The target is the NusG-like N-terminal domain-containing protein from Portibacter.

Target sequence: MSQVSQTYNLKENRLDVNISRWFVVYTKYKTEKYVVDKLTKKGITAYVPLLKYTRRYTRKIKHYEVPLINCYVFVKIIKDEYVKVLETEYVSGFLKNRGNLNEVREEEIEILKRIVGEEDDVIGEAISFEAGKKVEIISGNLTGLKGKLVEKQGKNEFLIELESIGYQFRMVVDIQHLRGLN

Starting binder sequence: DEELKRRFREYFRRRFEELGDRVAPNDVLIEFMDENPRQRQYLNDNFLEFTRIAFQKLRELRRERQ

Folding the sequences together gives this model.
Amino acid sequence: MSQVSQTYNLKENRLDVNISRWFVVYTKYKTEKYVVDKLTKKGITAYVPLLKYTRRYTRKIKHYEVPLINCYVFVKIIKDEYVKVLETEYVSGFLKNRGNLNEVREEEIEILKRIVGEEDDVIGEAISFEAGKKVEIISGNLTGLKGKLVEKQGKNEFLIELESIGYQFRMVVDIQHLRGLN
Amino acid sequence: DEELKRRFREYFRRRFEELGDRVAPNDVLIEFMDENPRQRQYLNDNFLEFTRIAFQKLRELRRERQ
């Protein structure tokens, strides 16, 4: 018997009776907005980061909203709301890592909101843990965001990793808008 | 489980051959979970790992097309 076995159980159920915290549910494809609407009508705080596009046609303008992360909906809940979320149509389950619900931090939610409010060229993908120089954005609507500068195929990209959701977001940047961190 | 990961990679390849660049990794994983109910709980418990497998496989398949 040792402290090592207790250390192996560092897993933590962050679903609390009194403190609401952010988690991720995954939904059926193209039902993300519907799920947010249904959860909201149940009094549950729900969010989906949406990229917004405007397409101009000869005689009309069309507006499109697409999820930054397909099939993901973020919910801020307490323990008593867990089942109510799962009972919602098209909710397929909660995102887990090694059997435990992962909390998404408030700052990570804010990062998602800022990203979709600024850029239409953002690419979301599974984290790949790329090496890169630590930098901070120093101008524009994303000022203050810290991430990595990665050079690939002649392009400079800014990379933000959100480990809690298993995703990273990359966008092409002008290095004049970056400051090195060290 | 290595066998389940192998089955998922094979499934992903088939869907990539059908959809090409329109394939969405999260959609394929959820589809695979729906088609494999006995493994659904295991897949759910390891969702992030299988998401990484999906994206890794997508990158591999795209390189093969070059």

All complexes described here are computed models, and the binding outcomes drawn from them are predictions rather than measurements.

## Asp45 to Thr and Leu48 to Trp

Changing binder Asp45 to Thr and Leu48 to Trp, both in helix 3, is predicted to be strongly deleterious. In the parent sequence, Asp45 forms a backbone hydrogen bond with target Arg98 and rests on Gly99, while Leu48 meets target Leu95. The variant cannot be placed reliably on the target. The bulky indole may not fit, but the effects of the two changes cannot be separated.

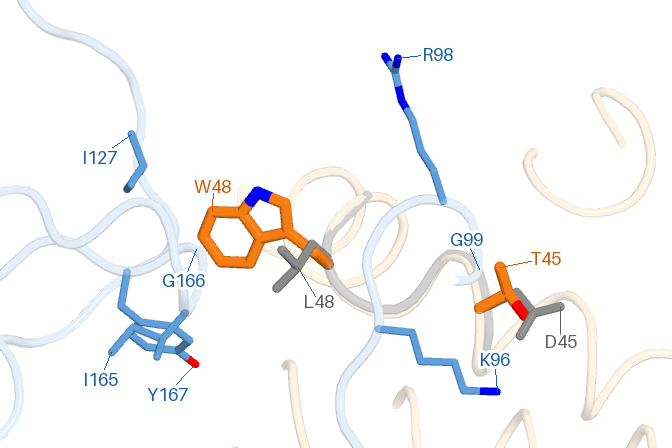
Leu48 to Trp and Asp45 to Thr, overlaid on the parent pose near target Lys96, Arg98 and Ile165, with old side chains gray, new ones orange and target residues blue. Here and below, any dashes link polar atoms that lie close in one sampled model; the text follows the consensus of the predictions, so the two can differ.

## Phe55 to His

Phe55 to His, further along helix 3, is predicted to be neutral. Histidine keeps the packing against target Glu125, Ala126 and Tyr167 and adds a hydrogen bond to Tyr167. The extra bond brings no evident advantage, and phenylalanine stays.

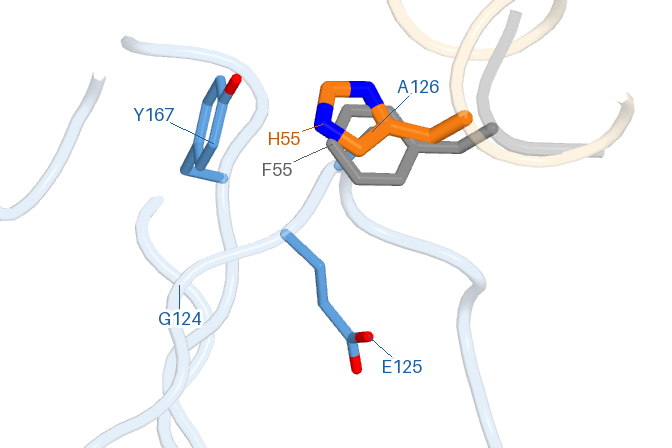
Phe55 to His beside target Glu125, Ala126 and Tyr167.

## Phe47 to Arg

A strongly deleterious effect is predicted for Phe47 to Arg in helix 3. The parent's ring lies against target Tyr26, Tyr72 and Leu95, whereas the variant yields no dependable complex. This hydrophobic patch probably accommodates a charged, flexible side chain poorly.

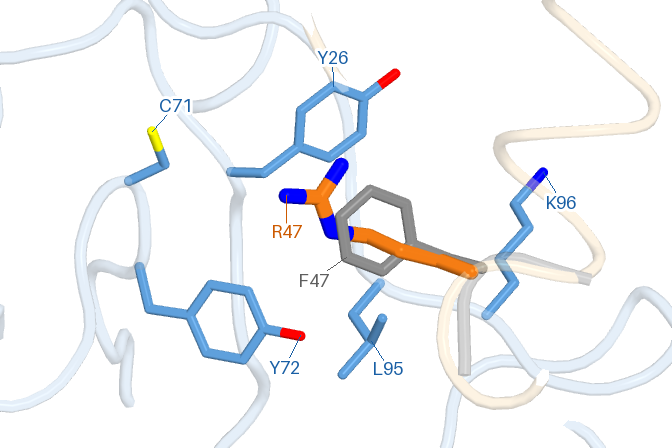
Phe47 to Arg among target Tyr26, Tyr72 and Leu95.

## Asp34 to Gln and Asp45 to Asn

Together, Asp34 to Gln in helix 2 and Asp45 to Asn are predicted to be neutral, and neither is kept. Asp34 has no consistent partner here, and Gln34 only grazes target Ser92. Asn45 preserves the contacts with target Arg98 and Gly99 and adds a backbone hydrogen bond to Gly99. Such main-chain bonds need no carboxylate, which may explain the tolerance.

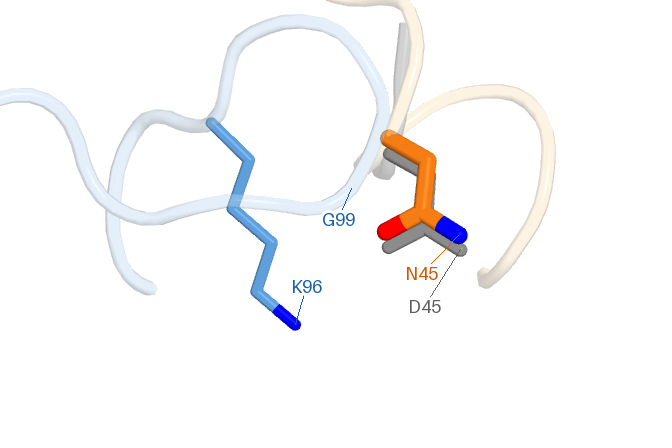
Asp45 to Asn near target Lys96 and Gly99.

## Asn44 to Ile and Phe55 to Tyr

The variant combining Asn44 to Ile and Phe55 to Tyr in helix 3 is predicted to be strongly deleterious. No convincing binding mode emerges. Isoleucine cannot reproduce the hydrogen bond from Asn44 to target Tyr26, and the added hydroxyl at position 55 may crowd its site; either could be responsible.

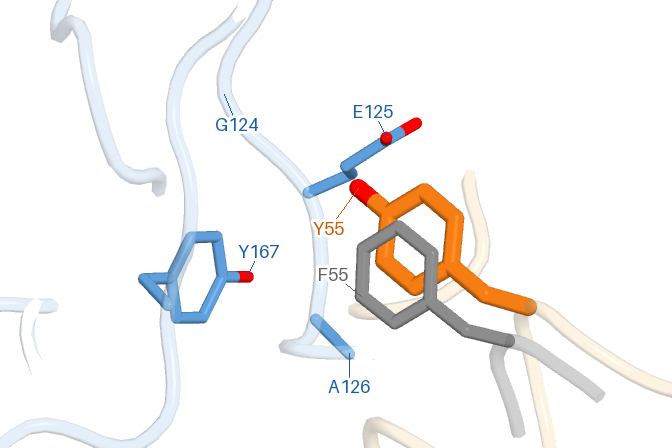
Phe55 to Tyr beside target Glu125, Ala126 and Tyr167.

## Leu48 to Ile

Leu48 to Ile is predicted to be beneficial and enters the parent sequence. Leucine contacts only target Leu95, whereas isoleucine also reaches Asn97, Ile165 and Gly166. Because the two side chains are isomers, the gain likely reflects shape, with branching nearer the backbone fitting better between these target loops.

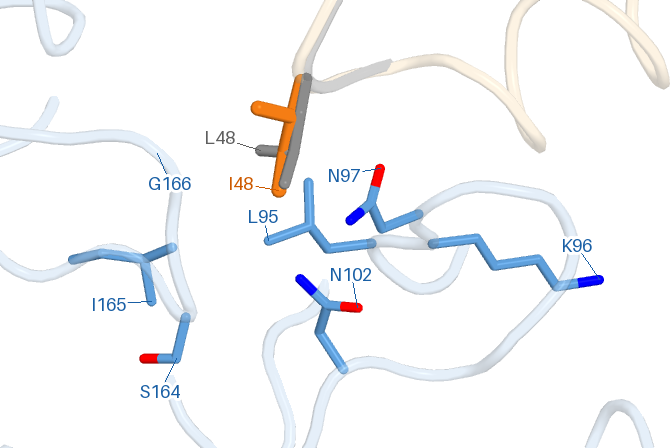
Leu48 to Ile among target Leu95, Asn97, Ile165 and Gly166.

## Phe55 to His alongside Ile48

In the new parent sequence, Phe55 to His is again predicted to be neutral and is not adopted. The ring packs as before, now without the hydrogen bond, and binder Thr51 gains contact with target Tyr167. Either flat ring appears adequate here.

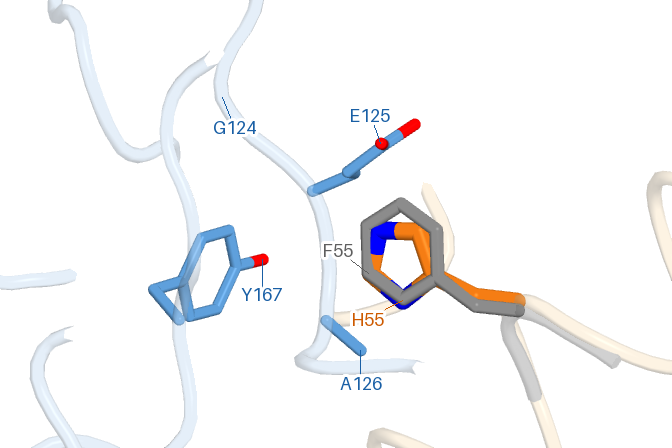
Phe55 to His near target Gly124, Glu125, Ala126 and Tyr167.

## Phe55 to Leu

For Phe55 to Leu, the prediction is strongly deleterious. Without the ring that covers target Glu125, Ala126 and Tyr167, the binder has no well-defined placement. Since the more polar histidine is tolerated, ring shape seems to matter more than hydrophobicity alone.

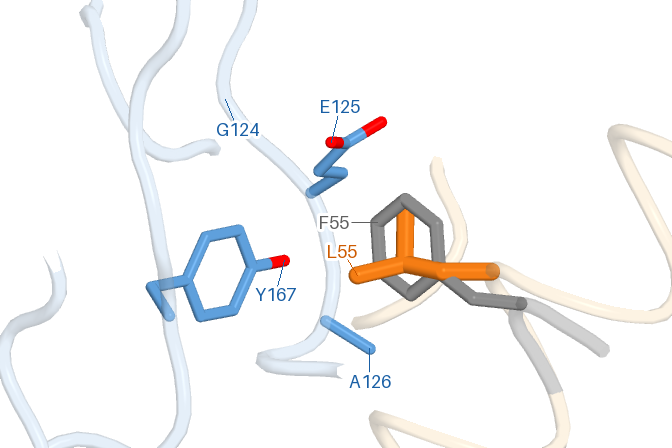
Phe55 to Leu facing target Glu125, Ala126 and Tyr167.

## Asp34 to Tyr

Asp34 to Tyr is predicted to be deleterious. In the model of the current parent sequence, Asp34 forms a salt bridge with target Lys28, while tyrosine merely brushes Ser92. Losing the charge pair may contribute, as may added bulk, given that uncharged glutamine was tolerated in an earlier variant.

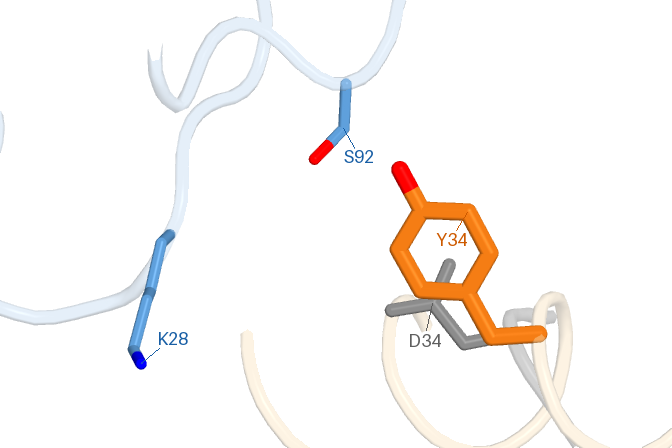
Asp34 to Tyr near target Lys28 and Ser92.

## Arg40 to Lys

Changing Arg40 to Lys in helix 3 is predicted to be deleterious. Arginine donates a hydrogen bond to the backbone of target Ser92, but lysine finds no lasting contact. With charge conserved, the reach and geometry of the guanidinium group are the likely difference.

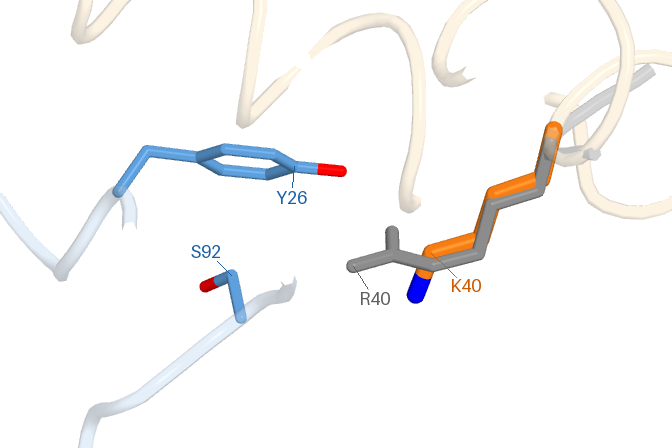
Arg40 to Lys near target Tyr26 and Ser92.

## Asp27 to Gln and Lys57 to Glu

Asp27 to Gln in helix 2 and Lys57 to Glu in helix 3 are jointly predicted to be beneficial, and both are carried forward. Position 27 leans on target Tyr29 before and after, and neither residue at 57 engages the target consistently. Binder Thr51 gains contact with target Tyr167, but it also did so in a neutral variant, so the contacts leave this improvement unexplained.

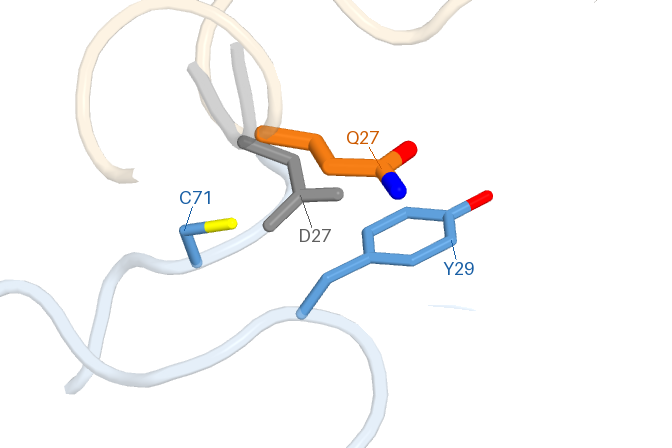
Asp27 to Gln beside target Tyr29 and Cys71.

## Phe47 to Ile

A deleterious outcome is predicted for Phe47 to Ile. Isoleucine still meets target Tyr26 and Leu95 but misses Tyr72. Nearby, binder Asp45 loses the salt bridge to target Lys96 and the backbone bond to Gly99 that it makes in the current parent sequence. A smaller aliphatic group apparently fills the site only partly.

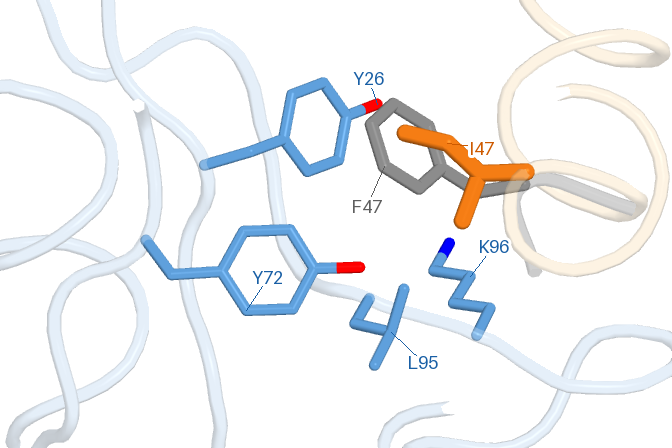
Phe47 to Ile among target Tyr26, Tyr72, Leu95 and Lys96.

## Gln27 to Tyr and Met33 to Ile

Pairing Gln27 to Tyr with Met33 to Ile in helix 2 is predicted to be strongly deleterious. Tyr27 remains against target Tyr29, but Ile33 scarcely reaches target Tyr26, on which methionine packed. Binder Asn44 also loses its packing there, and a regained salt bridge from Asp34 to target Lys28 does not compensate. Poorer coverage of target Tyr26 is a plausible cause, although neither change is tested alone.

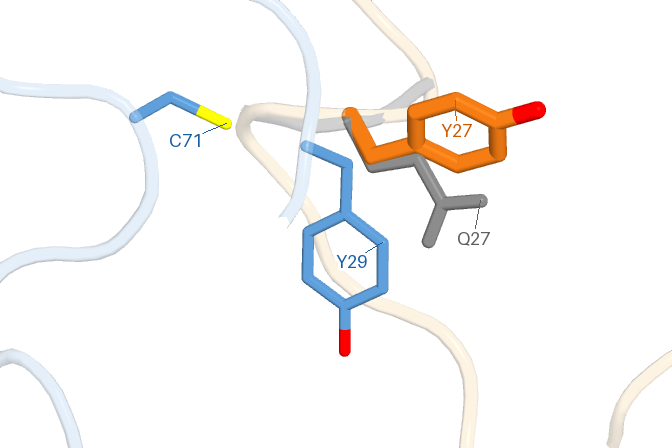
Gln27 to Tyr beside target Tyr29 and Cys71.

## Phe47 to Ser and Thr51 to Trp

Phe47 to Ser with Thr51 to Trp, one helical turn apart, is predicted to be strongly deleterious. The modelled complex is too uncertain to interpret. Serine presumably leaves target Tyr26, Tyr72 and Leu95 uncovered, and tryptophan may be too large where threonine met target Tyr167.

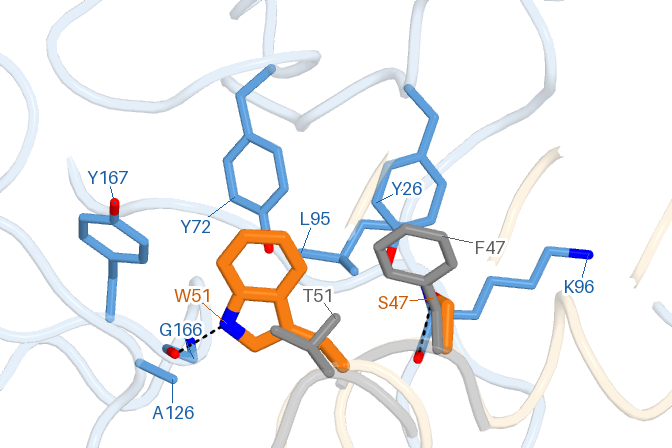
Phe47 to Ser and Thr51 to Trp near target Tyr26, Tyr72, Leu95 and Tyr167.

## Ala24 to Asn and Asn44 to Ser

The combination of Ala24 to Asn, in a binder loop, and Asn44 to Ser is predicted to be beneficial, and both changes join the parent sequence. Asn24 keeps alanine's contact with target Tyr29 and extends to Asn70. Ser44 gives up packing on target Tyr26 but retains the hydrogen bond. The wider loop contact may supply the gain, though its contribution is not isolated.

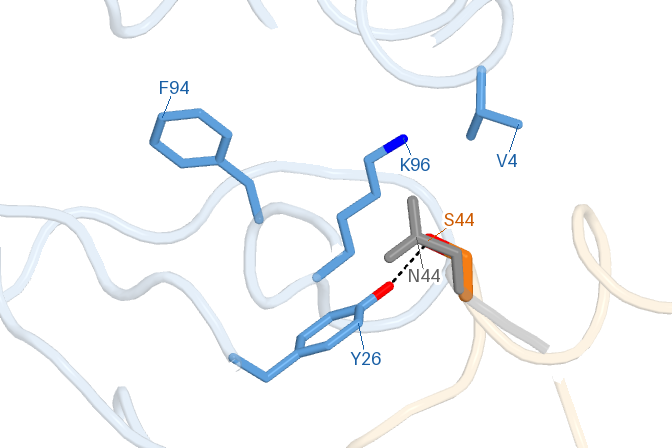
Asn44 to Ser near target Tyr26, Phe94 and Lys96.

## Gln27 to Trp and Asp45 to Ser

Gln27 to Trp together with Asp45 to Ser is predicted to be deleterious. Tryptophan finds no partner beyond target Tyr29. Ser45 maintains the backbone bonds to target Arg98 and Gly99 but loses the Lys96 salt bridge and the packing on Gly99. Those losses may explain the decline, although the larger residue at 27 could also contribute.

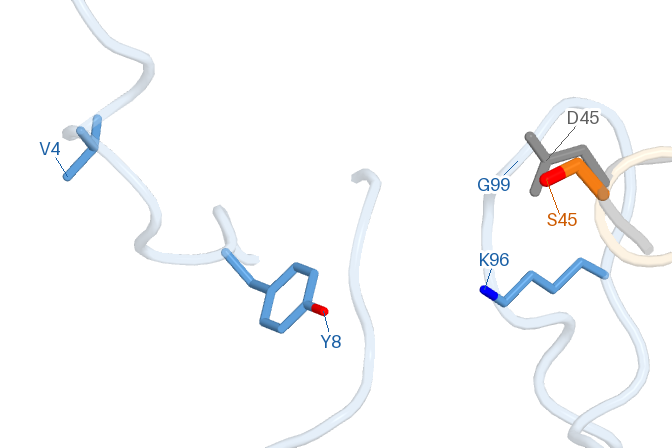
Asp45 to Ser near target Lys96 and Gly99.

## What the predictions favor

The best design carries Asn24, Gln27, Ser44, Ile48 and Glu57. Together these changes are predicted to be strongly beneficial relative to the starting binder, and the interface is modelled with confidence.

Final binder sequence: DEELKRRFREYFRRRFEELGDRVNPNQVLIEFMDENPRQRQYLSDNFIEFTRIAFQELRELRRERQ

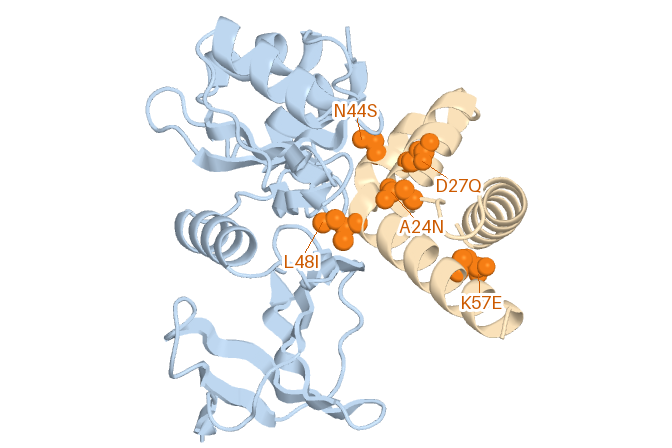
The final complex, with the target pale blue, the binder pale orange and side chains that differ from the start as orange spheres.

On helix 3, the predictions favor phenylalanine at 47 against target Tyr26, Tyr72 and Leu95, isoleucine at 48 between target Leu95 and Ile165, and phenylalanine or histidine at 55 against target Tyr167. Around these, they favor arginine at 40 for the target Ser92 backbone, a small hydrogen-bonding residue at 44 for target Tyr26, and aspartate, or possibly asparagine, at 45 beside the target loop from Lys96 to Gly99.

Elsewhere, the preferred design places amide side chains at 24 and 27 against target Tyr29 and keeps methionine at 33 on target Tyr26. Binder Asn26 hydrogen-bonds to target Asn70 and Tyr167, and binder Ile30 covers target Tyr26 and Cys71, though neither position is varied.

The predictions disfavor a charged or smaller residue at 47, leucine at 55, lysine at 40 and tyrosine at 34. Large aromatics at 27, 48 or 51, isoleucine at 33 or 44, serine or threonine at 45 and tyrosine at 55 are also suspect, but only on the evidence of paired changes.